Designing a minibinder against a STAS/SEC14 domain protein

The target is a STAS/SEC14 domain-containing protein from Bacteroidota.

Target sequence: MTQALEHHLSLSFGEITVYNDYVYTIMNEGITVQPNFNDILLAVAEIYYSDREFVYITHRINSYSIDPIIYLETSKIKNLKGFIAVCPNKSLIESFRVEKLFFNKPFAVYQTLDEALKYKEKLLSGEH

Starting binder: MTVRVRRRPDGRVVVEVEGADEPFVEVIVFVFEDADGRPRALVALRDEDGRPVGTANVPVEEE

Backbone model:
């Protein structure tokens, strides 16, 4: 039986969609990402990605806040290969400079989802 | 395969699995609160090698 790999979680802070080799998030406008986000992401990794590696892709459609120290805990997720932000708005790119410093794995920012998905393939294959 | 998750009055969570086509030896459950404040559960079934056999995302039925 083929395992279903496309799942959706609707949460107070945003939405999480689970694909075969990446998790895709959209955070709600105006929220501050709380440390308990990592509890949910750990559960997703354990439940859906227990036997494979995955990439985290966030699509920054909305404006929201995150304490960069949360990224330290996120980067400890064993089977997470990297973090990619899709950031269509160039004015938001500056905010990623600080966030990158706290994440101890590959961290990339692109303006389009197509670019992010292409880089995801390189991360999962071990290429750059 | 169908998965139901119920919360008993004493707080215990009961997971029922019917119609699994493959053997499993482990059930992993994560309970969370959705956007509407309602409890849900993510469930994974694993075989003896730790491989996923099935997953579910279902509401937690309150008793």
């Amino acid at each position: 039986m083929t395992q279903a790999l496309e799942h959706h979680l609707s949460l107070s802070f945003g939405e999480i969609t689970v694909y075969n080799d990446y998790v895709y998030t959209i955070m709600n406008e105006g929220i501050t990402v709380q440390p308990n986000f990592n509890d949910i992401l750990l559960a997703v990794a354990e439940i859906y990605y227990s036997d494979r590696e995955f990439v985290y892709i966030t699509h920054r459609i909305n404006s929201y806040s995150i304490d960069p120290i949360i990224y330290l805990e996120t980067s400890k997720i064993k089977n997470l290969k990297g973090f990619i932000a899709v950031c269509p708005n160039k004015s938001l790119i500056e905010s990623f400079r600080v966030e990158k410093l706290f994440f101890n794995k590959p961290f990339a920012v692109y303006q389009t989802l197509d670019e992010a998905l292409k880089y995801k393939e390189k991360l999962l294959s071990g290429e750059h | 395969m169908t998965v139901r998750v119920r919360r008993r009055p004493d707080g215990r969570v009961v997971v029922e699995v019917e119609g699994a086509d493959e053997p499993f030896v482990e059930v992993i459950v994560f309970v969370f609160e959705d956007a509407d404040g309602r409890p849900r559960a993510l469930v994974a079934l694993r075989d003896e090698d730790g491989r996923p056999v099935g997953t579910a995302n279902v509401p937690v039925e309150e008793e």

Every structure and every effect on binding here is a computed prediction, not a measurement.

We begin with F30L + L42I. The binder's Phe30 rests against Asp39, Ile40 and Ala43 of a target helix, and its Leu42 against target Leu9, Ile47 and Tyr48. The modelled interaction gets weaker, and the candidate has no reliable placement. Both replacements are hydrophobic, so shape may matter: leucine covers less surface than a ring, and isoleucine branches nearer the backbone.

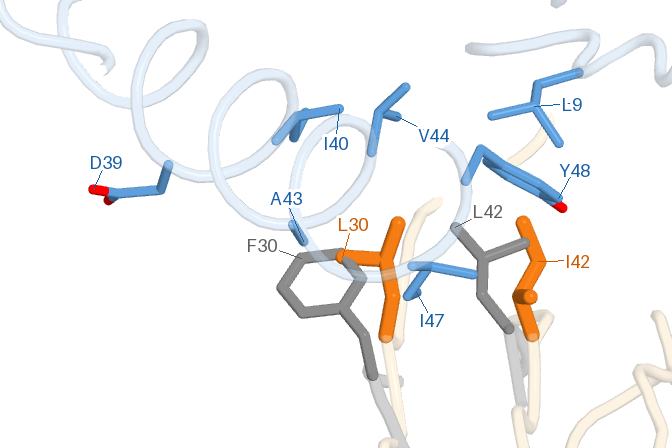
F30L + L42I near target Leu9, Ile40, Ala43 and Ile47, with old side chains gray, new ones orange and target residues blue. Throughout, dashed lines are the polar contacts of just the one model drawn; the description keeps to bonds found in a majority of the models.

Next comes E22R + N57L. Binder Glu22 sits in a loop with no lasting target contact, while Asn57 grazes target His8, Leu9 and Tyr48. The result is a large predicted loss, with the binding position uncertain. Such light contacts explain little, though leucine gives up an amide that could hydrogen-bond to the target's strand.

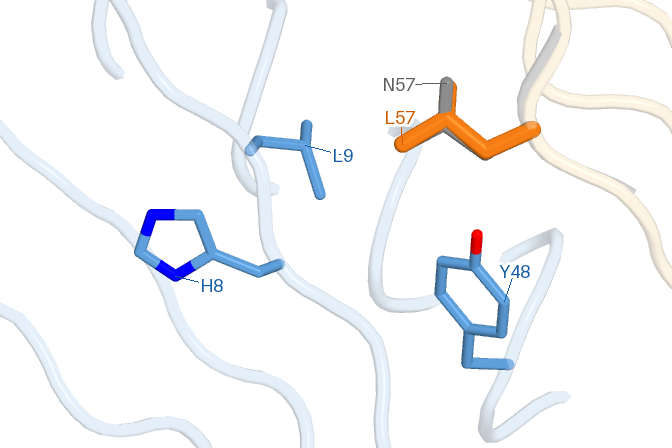
N57L beside target His8, Leu9 and Tyr48.

G19D + P52S alters two binder loops. Gly19 has no steady partner, and Pro52 leans on target Asp51. Predicted binding is much stronger, and this becomes the parent sequence. Asp19 makes no steady contact either, and Ser52 only brushes target Ile47, Ser50 and Asp51. The contacts do not account for the gain; a change in the loops' preferred shapes is one possibility.

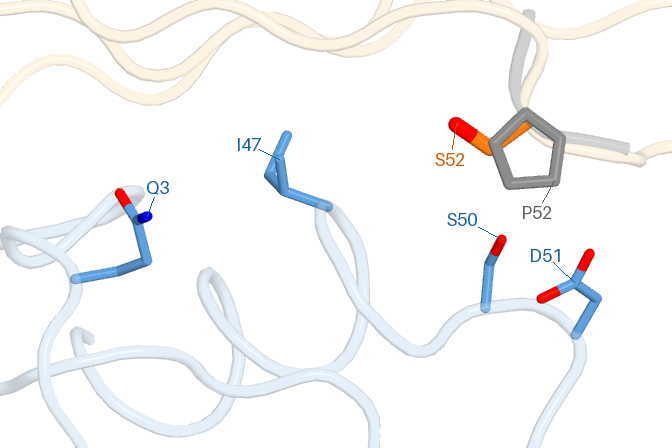
P52S with target Ile47, Ser50 and Asp51.

Now consider F32N + R46Y. Binder Phe32 lies against target Leu9 and Leu11. Binder Arg46 forms a salt bridge with target Glu46 and a hydrogen bond to its backbone. The modelled interaction gets much weaker, and no dependable arrangement emerges. Either substitution could be responsible, since one puts a polar amide against leucines and the other removes a positive charge beside an acid.

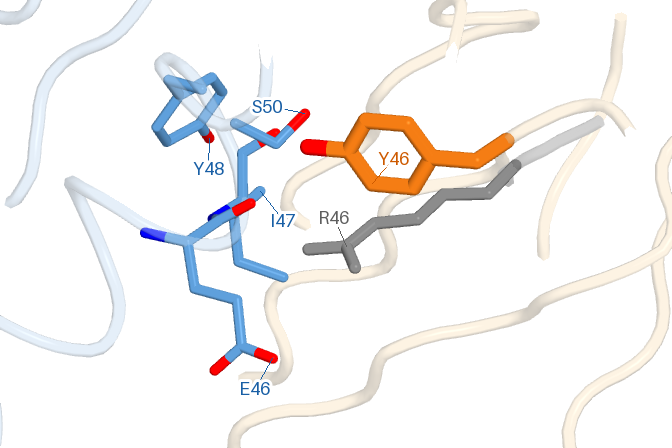
R46Y near target Glu46, Ile47 and Ser50.

In I28H + F32W, the binder exchanges Ile28, which touches target Ile47, and Phe32, the partner of target Leu9 and Leu11. We see a large predicted loss and cannot place the binder with confidence. Histidine may be too polar for its neighbour, or tryptophan too broad for the space beside the leucines.

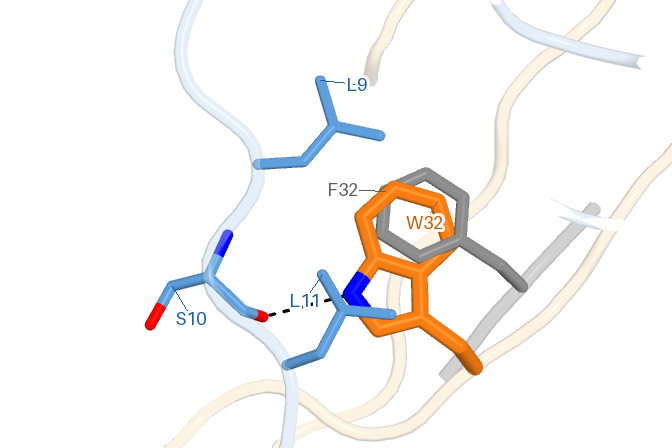
F32W next to target Leu9, Ser10 and Leu11.

The next candidate is V43S + A44W + T55V. In the parent sequence, Val43 skims target Ile47, Ala44 sits against it, and Thr55 meets target Tyr48. Predicted binding is far weaker, with no settled pose. Tryptophan could crowd a close approach to the helix, although losing the threonine hydroxyl or a strand-favoring valine may also count.

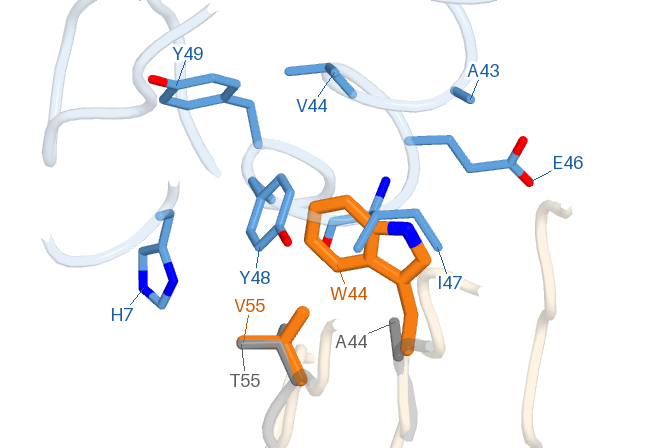
A44W + T55V with target His7, Ile47 and Tyr48.

F30L + T55D replaces the binder ring that covers target Ile40 and Ala43, along with the threonine against target Tyr48. Here the modelled interaction weakens sharply, and the docking is uncertain. Burying aspartate against an aromatic ring is probably costly. Leu30 has now appeared in two losing candidates, though never alone.

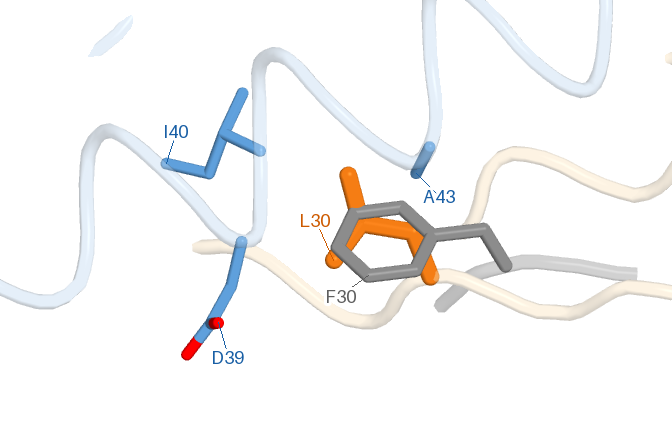
F30L beside target Asp39, Ile40 and Ala43.

We turn to F30R + F32I + A56G. Binder Phe30 contacts target Ile40 and Ala43, Phe32 contacts target Leu9 and Leu11, and Ala56 just reaches target Tyr48. This brings a large predicted gain, and the candidate takes over as the parent sequence.

Arg30 lies along target Ala43 and Ile47 and forms a salt bridge with Glu46, which suits a side chain with a greasy stem and a charged tip. Ile32 touches target Leu9 and Ile40, and the backbone of Gly56 hydrogen-bonds to target Tyr48. Elsewhere, binder Leu42 adds target Ala43 and Val44, and Ser52 gains a backbone hydrogen bond to target Asp51. The smaller residues at 32 and 56 may let the binder's sheet settle closer, but the credit belongs to the three substitutions together.

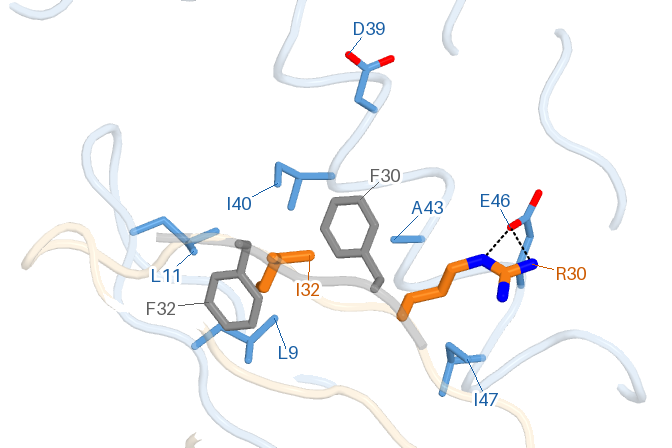
F30R + F32I among target Leu9, Ile40, Ala43, Glu46 and Ile47.

From this parent sequence we try A44W + R46S. Binder Ala44 touches target Ile47, and Arg46 now hydrogen-bonds to target Ser50 and the backbone of Glu46. The predicted loss is large, and the complex is poorly defined. Serine is probably too short to keep those bonds, and tryptophan again puts bulk where a methyl group fits.

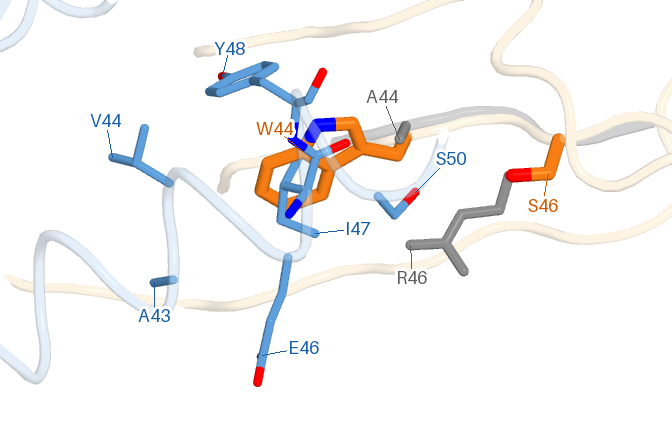
A44W + R46S near target Glu46, Ile47 and Ser50.

In V29F + R40E + S52P, binder Val29 and Arg40 have only glancing contact with target Ile47 and Leu9 respectively, while Ser52 has its backbone bond to target Asp51. Predicted binding is weaker. Phe29 and Glu40 remain marginal, and Pro52 rests on Asp51 without the bond. Binder Ile32 loses target Leu9, and Asn57 trades its packing on target His7 for Leu9. Proline's rigid ring may suit this loop poorly, in keeping with the earlier gain when it was replaced, though neither comparison isolates it.

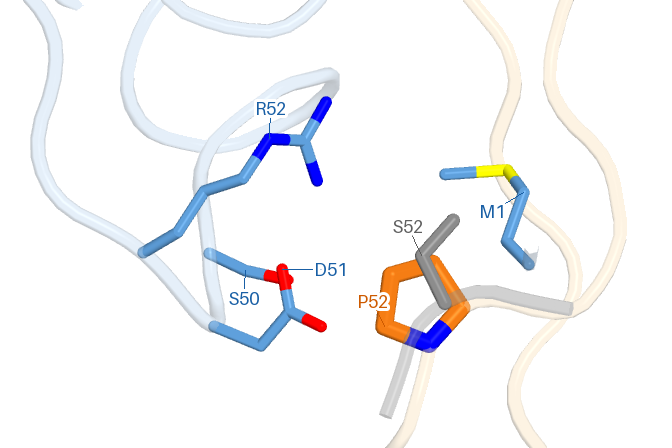
S52P with target Ser50, Asp51 and Arg52.

D34E + A44M lengthens two binder side chains: Asp34, at the fringe of target Ser10 and Leu11, and Ala44, against target Ile47. The modelled interaction gets weaker. Both new residues keep those partners, and binder Ile28 picks up target Glu46. However, binder Leu42 loses target Ala43 and Val44, and Ala35 no longer packs against target Ser10. Methionine may prop the sheet away from the helix.

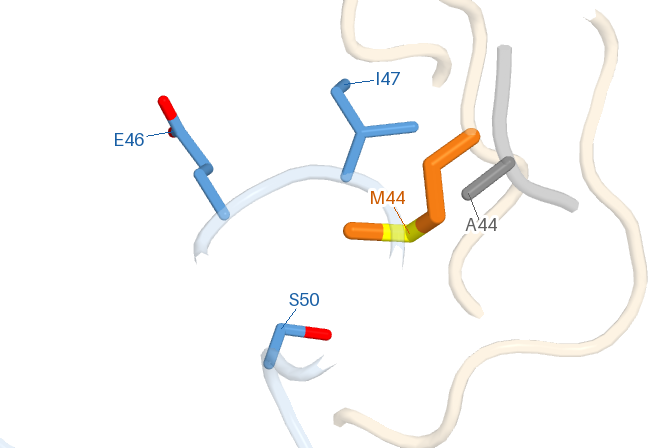
A44M beside target Glu46, Ile47 and Ser50.

Next is A44F + N57L. Binder Ala44 meets target Ile47, while Asn57 lies against target His7 and hydrogen-bonds to the backbone of His8. A large predicted loss follows, and the binder shifts position. Phe44 now contacts the target's Leu42 and Ala43, and Leu57 only grazes target Leu9 and Ile47. Binder Arg30, Ile32 and Leu42 lose target Ile47, Leu9 and Ala43 respectively. Added bulk and a missing polar anchor could each drive the move.

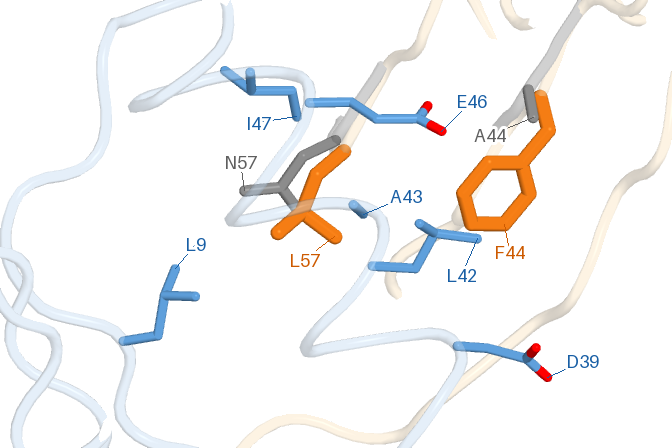
A44F + N57L with target Leu9, Leu42, Ala43 and Ile47.

R51Y + N57W replaces binder Arg51, a loop residue that brushes target Asp51, and Asn57, the partner of target His7 and His8. Predicted binding is much weaker, leaving the placement in doubt. Tryptophan probably cannot reproduce the small amide's bond to the target backbone, and losing a positive charge near the aspartate may add to the cost.

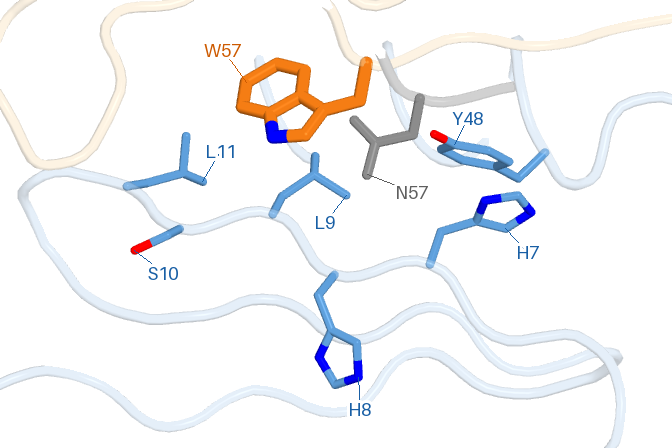
N57W near target His7, His8 and Leu9.

With D10S + I28L, we change binder Asp10, in a loop without steady target contact, and Ile28, which touches target Ile47. The modelled interaction is essentially unchanged, so we keep the parent sequence. Ser10 also finds no lasting partner, and Leu28 meets Ile47 more lightly. Close packing at position 28 may therefore be dispensable.

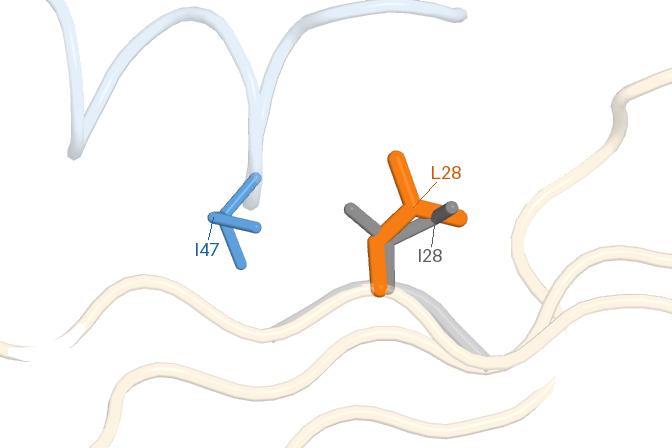
I28L next to target Ile47.

Now take L42Y + G56I. Binder Leu42 nestles among target Leu9, Ala43, Val44, Ile47 and Tyr48, and the Gly56 backbone bonds to Tyr48. The outcome is a large predicted loss, without a trustworthy pose. Both substitutions add volume where the chains come close, so crowding is a likely cause.

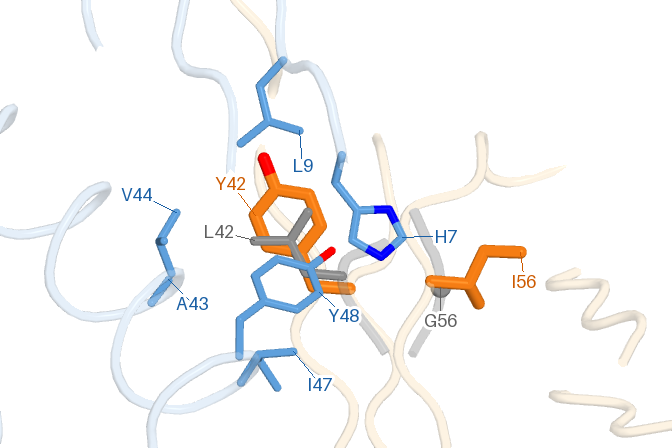
L42Y + G56I among target Leu9, Val44, Ile47 and Tyr48.

The candidate D34V + A44G + G50E involves binder Asp34, which skims target Ser10 and Leu11, Ala44, against target Ile47, and Gly50, just within reach of target Asp51. Predicted binding is weaker. Val34 and Glu50 stay peripheral, while Gly44 hardly reaches Ile47. Binder Leu42 again loses target Ala43 and Val44, and Ala35 its packing on target Ser10. Alanine's methyl group may be a useful filler, though placing glutamate near the target's aspartate could also hurt.

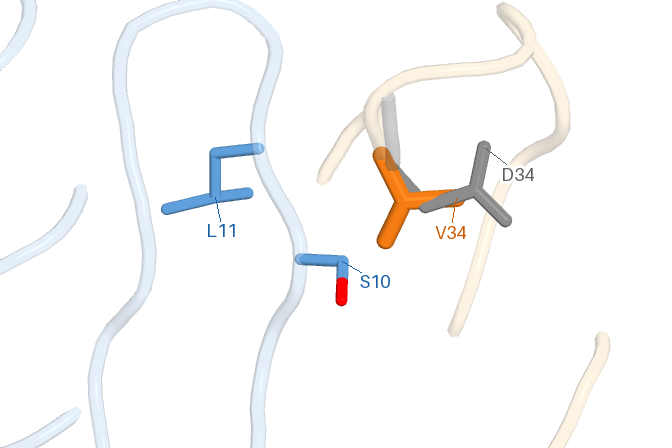
D34V beside target Ser10 and Leu11.

In R30Y + S52V, binder Arg30 starts out against target Ala43 and Ile47, salt-bridged to Glu46, and Ser52 has its backbone bond to target Asp51. The modelled interaction gets far weaker. Tyr30 touches the same helix residues but cannot form the salt bridge. Val52 keeps the backbone bond and adds packing on Asp51, while binder Leu42 loses target Ala43, Val44 and Tyr48. The missing charge pair and looser central packing plausibly explain the loss.

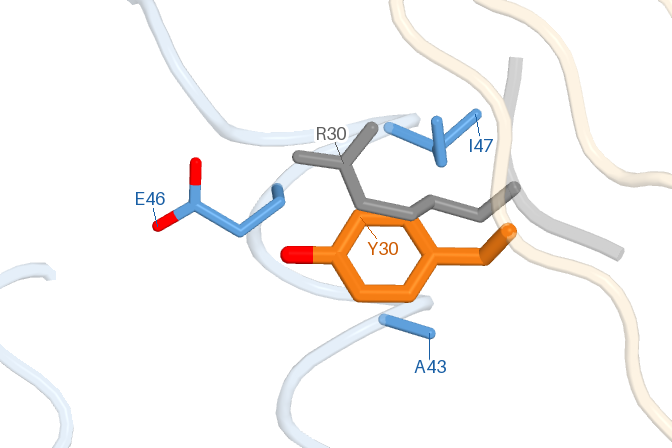
R30Y with target Ala43, Glu46 and Ile47.

Then we have I32V + L42V + T55Q. Binder Ile32 spans target Leu9 and Ile40, Leu42 sits between the target's strand and helix, and Thr55 hydrogen-bonds to target His7 while touching both it and Tyr48. We get a large predicted loss and no reliable arrangement. The valines may fall short of the hydrophobic surface, and glutamine may overreach the histidine.

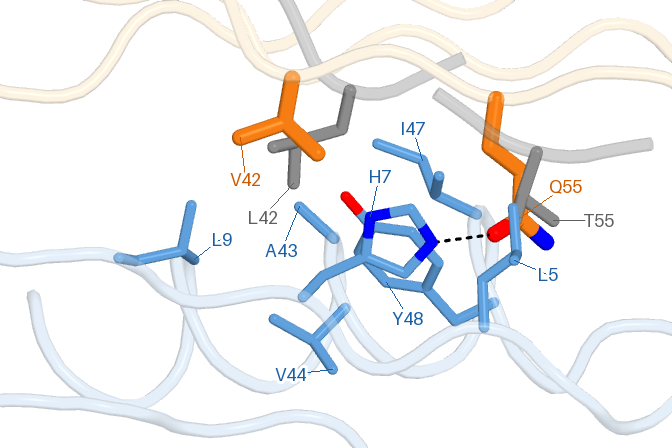
L42V + T55Q near target His7, Leu9, Ile47 and Tyr48.

I32F + S52V changes the binder isoleucine against target Leu9 and Ile40, and the serine whose backbone bonds to target Asp51. Predicted binding is much weaker, and the binder's position is uncertain. Phenylalanine was accommodated in the starting design but may not fit the rearranged interface. Val52, shared with another losing candidate, could equally be responsible.

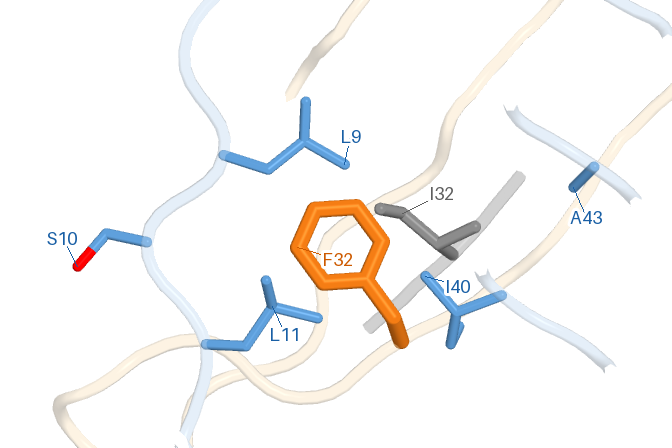
I32F among target Leu9, Leu11, Ile40 and Ala43.

The best design overall carries G19D + P52S and F30R + F32I + A56G. Its predicted binding is much stronger than that of the starting binder, and its interface is modelled with confidence.

Final binder: MTVRVRRRPDGRVVVEVEDADEPFVEVIVRVIEDADGRPRALVALRDEDGRSVGTGNVPVEEE

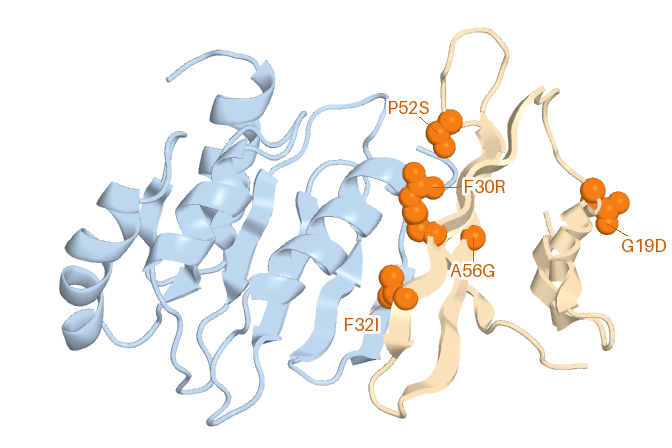
The final complex, with the target pale blue, the binder pale orange and side chains that differ from the start as orange spheres.

So what does this target want? The predictions favor a binder sheet lying close against the hydrophobic surface formed by target Leu9, Ile40, Ala43, Val44, Ile47 and Tyr48. On the binder, that means leucine at 42 in the centre, isoleucine at 32 beside it, alanine at 44 and glycine at 56. Position 28 appears to accept either isoleucine or leucine.

Around that core, the predictions favor well-placed polar groups. Binder Arg30 pairs with target Glu46, and binder Arg46 bonds to that residue's backbone and to target Ser50. The short polar side chains of binder Thr55 and Asn57 engage target His7 and His8, while the backbones of binder Ala35 and Ser52 bond to target Ser10 and Asp51.

The predictions argue against bulk at binder positions 44, 56 and 57, against resizing or reshaping Leu42, against giving up the arginines at 30 and 46, and against proline or valine at 52. Because every candidate combines substitutions, these preferences are inferences, and they describe a combination better than any single residue.